Substitutions in a minibinder against a bacterial ASCH domain-containing protein

The target is an ASCH domain-containing protein from Bacteria, and the binder is a minibinder of 94 residues.

Target sequence: MNLPRDEMAFRKQYQGLVLQRKLTTIFRPGNRIYPNWRGYKPGEVVTLRVIEKVGDDAKKIPPTFNDIKLKIKIAEIQVKNIEELSQKDFIGSSEDVQDITSLKQHLSHIYRKPISSYHKQLVTQITIAYLE
Starting binder, the first parent: GPELEELTEAEMDELMDENPEVEEIAAIVIMAADKGIATQETLTTLLSGFPGVQVTVDEDGVTVTLDPYRFFKEPPRFRDRRGERPRRLSLRLQ

Predicted structure:
């Protein structure tokens, strides 16, 4: 199932933070600014979705989503070199993503690439604002 | 046909990361759709400079099909069901 361009997906482990409106800073690999693949426009309103089951690419089983849908605004979106991030950039991020090292581990886990593949690479820092 | 199976999200991410030309094609389609001009004729024209590219526009959206032998200098890692040949790649972009 293709995620619509105006949706943003989060894994279930972040559902608690999302429901409490505590997760406000997220990172995506590469350049995720419109019109790039899976990119967003500054100020865009999108629907936050939560993945119930991640699926299995080897068996061609797509992810499934649960019933959570929240309207959020892309309050800020910036492409940065991952090595140029400072501690301030992680304010509002999840507990497992609090510095460059943990960000590389997170991206490696989510996108199934070696940690080394993120050395000196671009990431997109997205600040979201909850509208409900 | 069976060689035109849609890519998974992970396969799409890998394809985009490794092939800037594919991401450029996707950006063209995304911008055309946003401007309300993503018709069969317009997209065929906009994508005519890329060898081995076919576009199909239907009520469900835009699909771009990449011929592994005409589009890529080295065929991508995605193989047919028997693992023997690079498969044709179908990208659902809308």
């Amino acid at each position: 199932m293709n995620l619509p361009r105006d949706e943003m997906a989060f894994r279930k482990q972040y559902q608690g933070l999302v429901l409490q409106r505590k997760l406000t800073t997220i990172f995506r690999p590469g350049n995720r600014i419109y019109p790039n693949w899976r990119g967003y426009k500054p100020g865009e309103v999108v629907t936050l979705r939560v993945i119930e089951k991640v699926g299995d690419d080897a068996k061609k089983i797509p992810p499934t989503f649960n019933d959570i849908k929240l309207k959020i605004k892309i309050a800020e979106i910036q492409v940065k070199n991952i090595e140029e991030l400072s501690q301030k950039d992680f304010i509002g991020s999840s507990e497992d993503v609090q510095d460059i090292t943990s960000l590389k581990q997170h991206l490696s886990h989510i996108y199934r690439k070696p940690i080394s593949s993120y050395h000196k690479q671009l990431v997109t820092q997205i600040t979201i604002a909850y509208l409900e | 046909g069976p060689e035109l199976e849609e890519l998974t999200e992970a396969e799409m991410d890998e394809l985009m990361d490794e092939n800037p030309e594919v991401e450029e094609i996707a950006a063209i389609v995304i911008m055309a759709a946003d401007k309300g001009i993503a018709t069969q004729e317009t997209l065929t024209t906009l994508l005519s400079g890329f060898p081995g590219v076919q576009v199909t526009v239907d009520e469900d959206g835009v699909t771009v099909t990449l011929d592994p032998y005409r589009f890529f200098k080295e065929p991508p890692r995605f193989r047919d069901r028997r693992g023997e040949r690079p498969r044709r790649l179908s990208l659902r972009l809308q």

Every structure and every effect on binding described here is computed by a model; none of it has been measured in an experiment.

What happens when the methionine at position 31 of the binder, in its second helix, becomes serine, M31S? The variant shows a predicted loss, so the parent stays as it is. In the parent, M31 lies against P35 of the target. The model does not place the serine variant reliably, so its own contacts cannot be read. A likely reason is that serine is small and polar, and offers P35 much less greasy surface than methionine does.

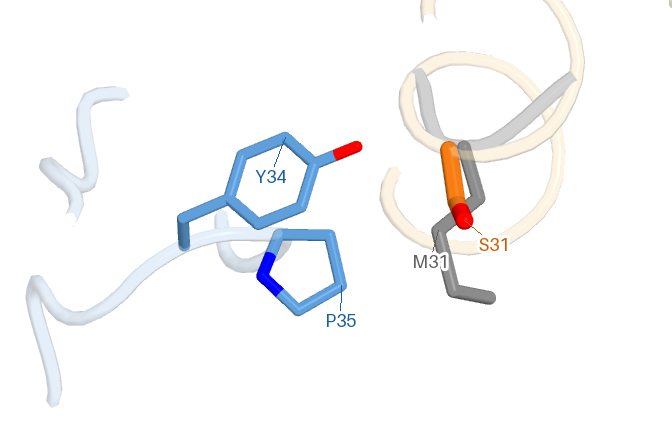
Close-up of M31S, with the old side chain in gray, the new one in orange and target residues Y34 and P35 in blue. Each close-up shows one of several predicted models, with close polar atoms joined by dashes; the text goes by what most predictions agree on, which may be fewer bonds.

What if two acidic residues of the binder's first helix change together, E11 to aspartate and D13 to phenylalanine, as E11D/D13F? This variant is predicted to destabilize the complex by a large margin, and the parent is kept. Before the change, E11 forms a salt bridge with the target's K60, while D13 sits at the edge of contact with R32, W37 and Y111. The model gives no dependable position for the double variant. E11D keeps the negative charge on a shorter side chain, whereas D13F removes a charge close to a target arginine, which may hurt. The two substitutions are not tested apart, so the loss cannot be assigned to either.

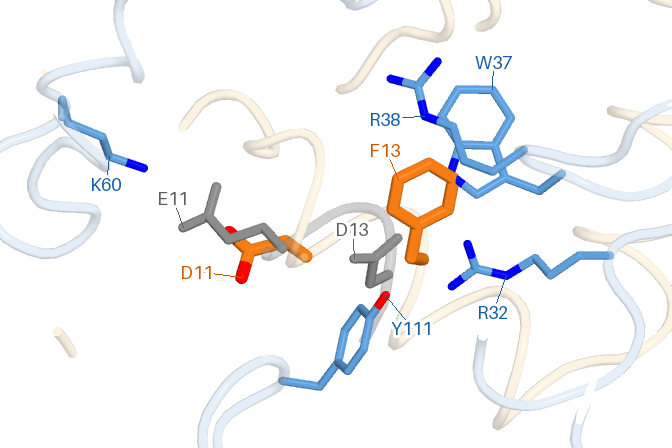
Close-up of D13F and E11D, with the variant laid onto the earlier design's pose, beside target residues R32, W37, R38, K60 and Y111.

How does the parent respond to M12K/M31I, which puts a lysine in the first helix and an isoleucine in the second? Predicted affinity is higher, and this variant becomes the new parent. Both positions keep their partners: K12 still lies along the target's W37, as M12 did, and I31 still rests against P35. Elsewhere, the binder's D13 gains a salt bridge with the target's R38. That added pairing of opposite charges may contribute to the gain, but the pair is tested only as a pair. At position 31, isoleucine at least preserves the hydrophobic character that serine gives up.

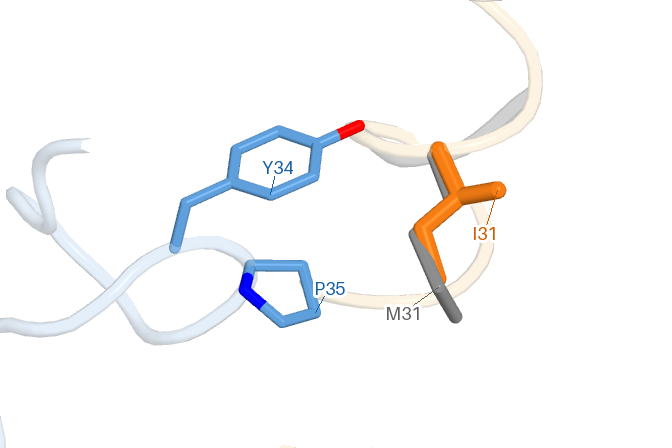
Close-up of M31I beside target residues Y34 and P35.

What does the new parent make of E9L/R77E, one substitution in the first helix and one in a loop? The answer is a predicted loss, and the parent is unchanged. E9 of the parent forms a salt bridge with the target's R38; L9 still touches R38 but has no charge to pair with it, which probably costs something. Position 77 has no steady contact with the target before or after. Around them the picture is mixed: K12 gains a hydrogen bond to N2 of the target, and R92 gains one to N2 through its backbone, while T8 loses its hydrogen bond to D57. Since the two edits arrive together, R77E cannot be cleared of blame.

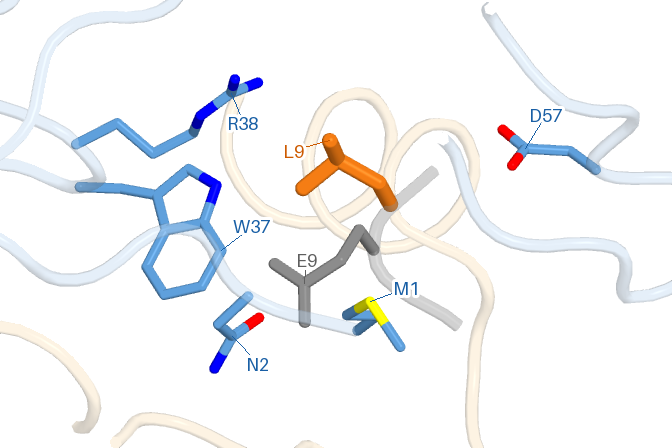
Close-up of E9L beside target residues M1, N2, W37, R38 and D57.

What about T8L/F78Y, two substitutions in loops of the binder? Predicted affinity is far lower, and the variant is set aside. In the parent, T8 makes a hydrogen bond to the target's D57 and also lies against D57 and K60. F78 has no steady contact with the target. With both changes in place, the model finds no pose it can trust. Leucine's side chain cannot form a hydrogen bond, so losing the polar contact with D57 is a plausible cause, though F78Y may also play a part.

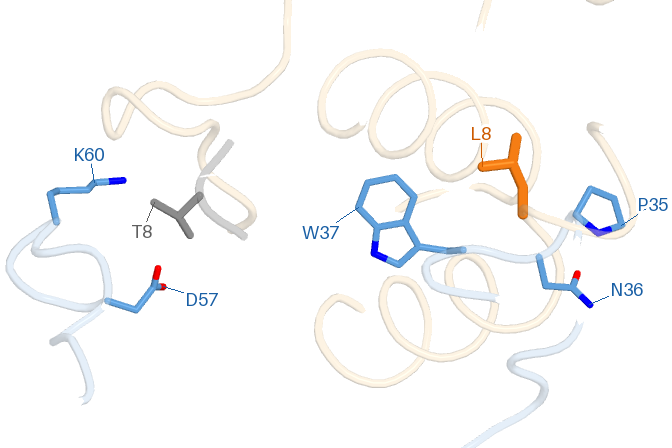
Close-up of T8L, with the variant laid onto the earlier design's pose, beside target residues P35, N36, W37, D57 and K60.

Can the first helix carry a lysine at position 11 while the second carries an asparagine at position 27, as E11K/A27N? The model predicts a large loss, so the parent remains. E11 has two charged neighbors on the target: it forms a salt bridge with K60 but also lies near D57, which is negative like itself. A27 rests against P35. The variant has no reliable pose. Reversing the charge would set K11 against the positive K60, a probable penalty, while N27 is larger and more polar than alanine. Which of the two matters more is left open.

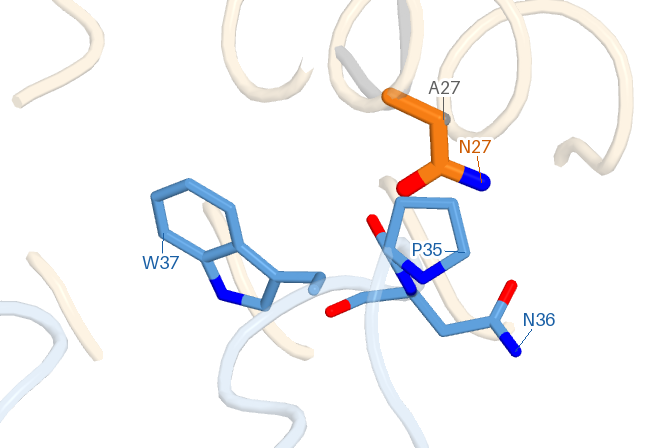
Close-up of A27N, with the variant laid onto the earlier design's pose, beside target residues P35, N36 and W37.

What changes when E23, in the second helix, gives up its charge but keeps its length, as E23Q? There is a predicted gain, and the variant becomes the parent. Like E23, Q23 makes a hydrogen bond to the backbone of the target's W37, and it now also lies against N36. In the first helix, E9 and A10 each gain a backbone hydrogen bond to D57, and E9 comes to rest against that residue. There are losses too: T8's hydrogen bond to D57, K12's contact with W37 and D17's salt bridge with K113. The neutral amide may simply suit the polar N36 and the nearby backbone better than a full charge does.

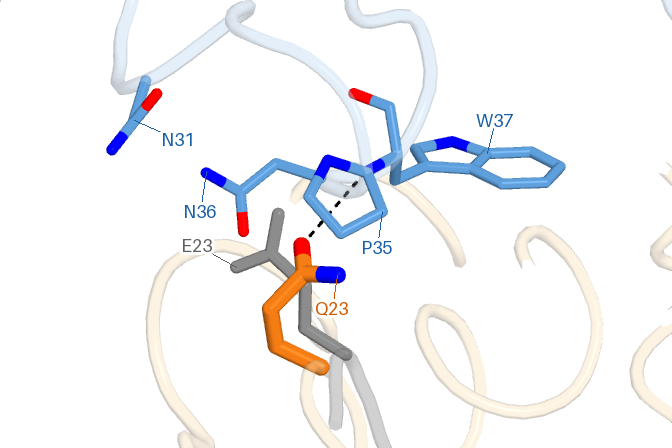
Close-up of E23Q beside target residues N31, P35, N36 and W37.

Does it matter if L66, on the binder's second strand, is trimmed to valine, L66V? It does in the model: predicted affinity is lower, and the parent stays. Neither L66 nor V66 has a steady contact with the target, so the interface does not explain the result. Valine is smaller than leucine, and an indirect effect through the binder's own fold is possible, but that remains a guess.

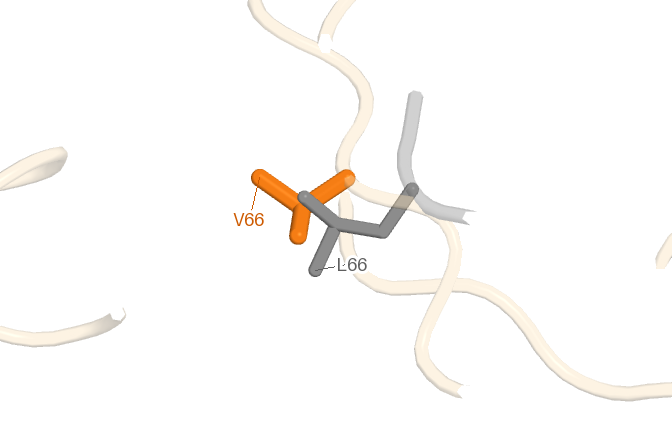
Close-up of L66V, where no target residue is close enough to be drawn.

And what of T56E, which places a negative charge on the first strand? The prediction is essentially unchanged, and the parent is kept. Position 56 has no steady contact with the target with either residue. A site away from the interface may have little influence on binding, which would fit this neutral result.

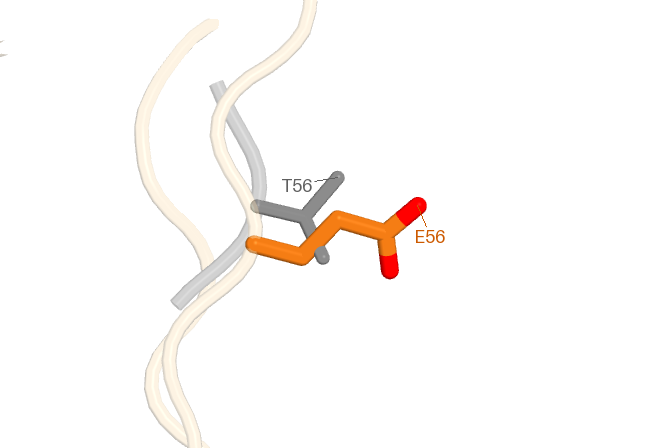
Close-up of T56E, where no target residue is close enough to be drawn.

What if position 8, in the loop before the first helix, takes a glutamate, T8E? The variant is predicted to destabilize the complex strongly, and the parent holds. T8 lies against the target's D57; E8 is left with only a marginal contact there, and the whole pose shifts. The backbone hydrogen bonds from E6 to K60 and from E9 to D57 disappear, along with E9's packing against D57, although K12 regains contact with W37. Two negative charges repel, so a glutamate facing D57 is a likely source of trouble.

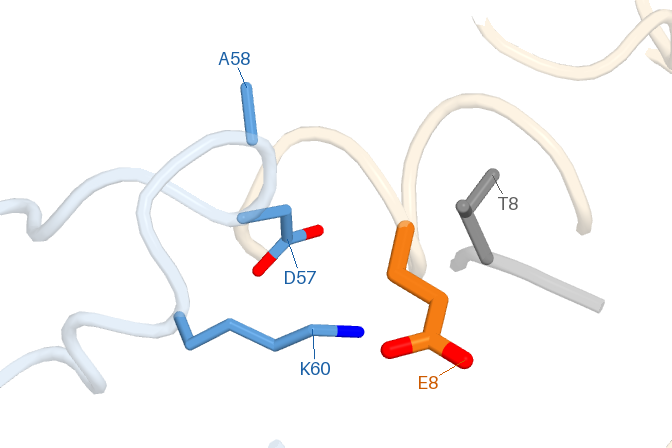
Close-up of T8E beside target residues D57, A58 and K60.

How does K12Y/Q23L fare, with an aromatic residue in the first helix and a greasy one in the second? Predicted affinity falls a long way, and neither substitution is carried forward. In the parent, K12 is only loosely in touch with N2 and W37, while Q23 lies against N36 and makes its hydrogen bond to the backbone of W37. The model cannot settle the variant's pose. Leucine's side chain cannot make that hydrogen bond, which may account for part of the loss, but the contribution of K12Y is unknown.

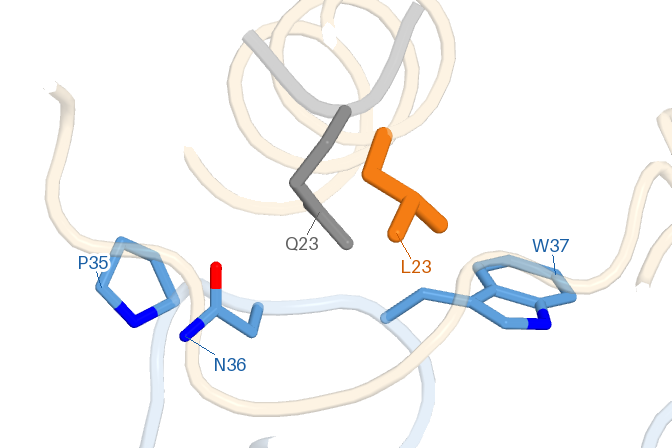
Close-up of Q23L, with the variant laid onto the earlier design's pose, beside target residues P35, N36 and W37.

Would a tyrosine serve near the end of the binder chain, as R92Y? The model gives a predicted loss, and the parent stands. R92 has only a slight contact with the target's N2, and Y92 makes a fuller one. The contacts therefore do not explain the outcome. The substitution also removes a positive charge, but nothing in the model shows that this is the cause.

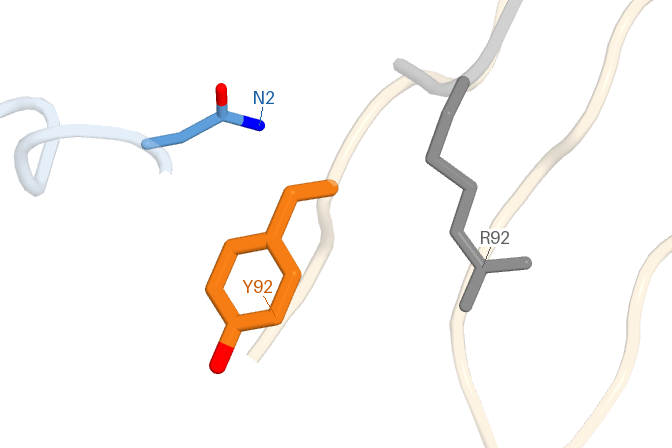
Close-up of R92Y beside target residue N2, with the old binder laid onto the new pose.

What does one added hydroxyl do at position 27, in the second helix, as A27S? The variant is predicted to stabilize the complex, and it becomes the parent. S27 still rests against the target's P35, as A27 did, and adds a hydrogen bond to the backbone of P35. Serine is only slightly larger than alanine, so it probably gains a polar contact without crowding the site.

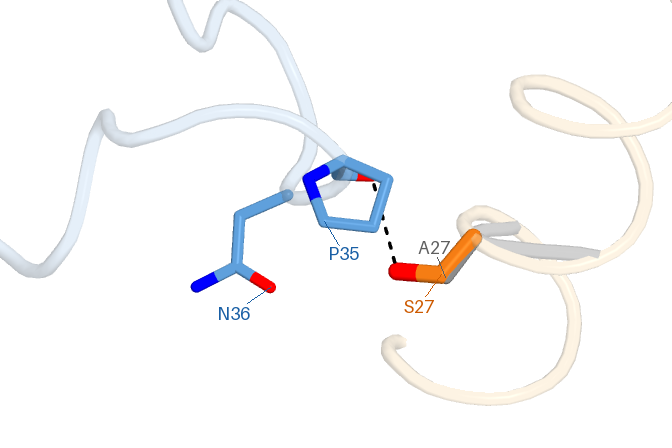
Close-up of A27S beside target residues P35 and N36.

What if Q23 becomes its shorter relative, asparagine, Q23N? Predicted affinity is lower, and Q23 is retained. The side chain of N23 makes a hydrogen bond to N36 of the target but no longer reaches the backbone of W37. Several contacts appear elsewhere: T8 lies against K60, K12 against W37, and R92 makes a backbone hydrogen bond to N2. They do not rescue the variant. Asparagine has the same amide group as glutamine on a shorter side chain, so lost reach is the likeliest reason.

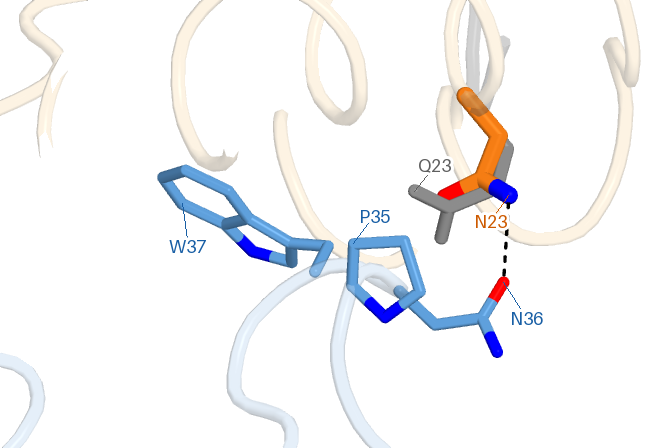
Close-up of Q23N beside target residues P35, N36 and W37.

What follows from M16V/D34E, which shortens a hydrophobic residue in the first helix and lengthens an acid in the second? A large predicted loss follows, and the parent is unchanged. Yet the direct contacts survive. V16 still touches the target's W37, and E34 keeps the hydrogen bond to Y34, the packing against it and the salt bridge with K41. K12 gains contact with W37, while I30 loses its own. These changes do not account for so large a drop; valine's smaller surface against W37 may be one factor, but the pair is not separated.

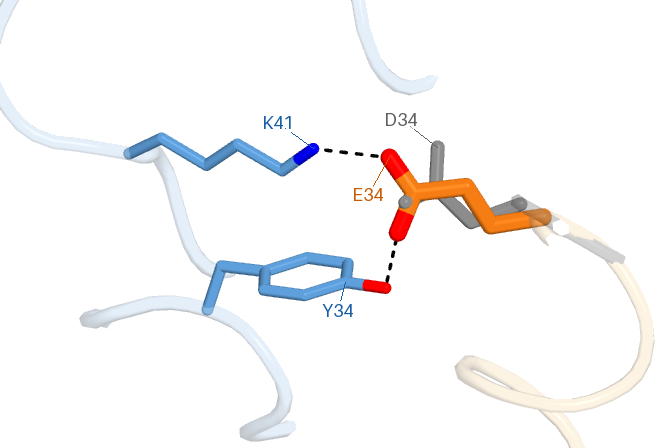
Close-up of D34E beside target residues Y34 and K41.

Can a large aromatic ring replace the glutamine at position 23, as Q23F? The complex is predicted to be strongly destabilized, and the parent remains. Q23 contacts N36 and makes a hydrogen bond to the backbone of W37; the model has no trustworthy placement for F23. Phenylalanine's side chain cannot make that hydrogen bond, and its bulk may not suit the spot. Here the substitution stands alone, so the loss belongs to this position.

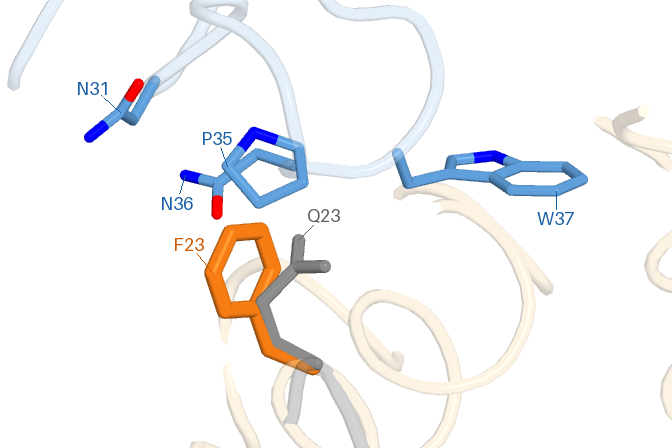
Close-up of Q23F, with the variant laid onto the earlier design's pose, beside target residues N31, P35, N36 and W37.

What if L91, on the third strand, is swapped for lysine, L91K? Predicted affinity is much lower, and the parent is kept. L91 has no steady contact with the target, and K91 makes only a faint one with W37. The backbone hydrogen bond from E6 to K60 is lost, which seems too little to explain the size of the effect. Putting a charge in place of a greasy residue might disturb the binder's own fold, but the contacts cannot show it.

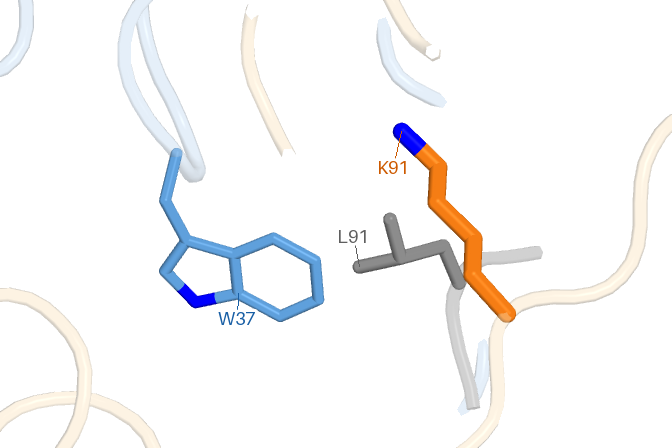
Close-up of L91K beside target residue W37.

Which design stands as the overall best? It is the A27S variant, which carries M12K, M31I, E23Q and A27S together, and its predicted affinity is far higher than that of the starting binder.

Final binder sequence: GPELEELTEAEKDELMDENPEVQEIASIVIIAADKGIATQETLTTLLSGFPGVQVTVDEDGVTVTLDPYRFFKEPPRFRDRRGERPRRLSLRLQ

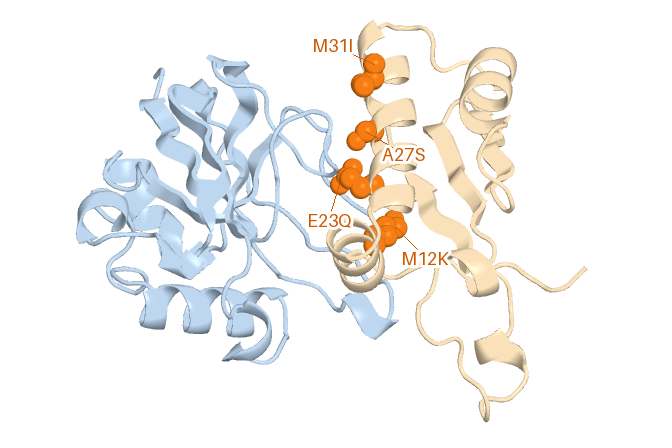
The whole final complex, with the target in pale blue, the binder in pale orange and the side chains that differ from the start as orange spheres.

What, then, does this target want from a binder? The predictions favor two helices with different tasks. The first brings acids to a basic patch: in the final model, E9 and D13 form salt bridges with the target's R38, and D17 forms one with R32. Changes that remove the charge at 9 or 13 are both predicted losses, though each comes with a second substitution. M16 of the same helix gives W37 a hydrophobic partner.

The second helix covers Y34, P35, N36 and W37. Positions 30 and 31 offer greasy side chains, and at 31 the predictions favor isoleucine or methionine over serine. Position 27 wants something small, with serine predicted better than alanine. Position 23 has the clearest preference: glutamine is predicted better than glutamate or asparagine, and far better than phenylalanine. D34 serves both Y34 and K41, and its one replacement, glutamate, is tested only alongside M16V.

What is best avoided? The predictions speak against a negative charge at position 8, facing D57, and the one variant with leucine there also does badly, though not on its own. They also advise caution with L66 and L91, which hardly meet the target yet lower predicted affinity when changed, for reasons the contacts do not reveal.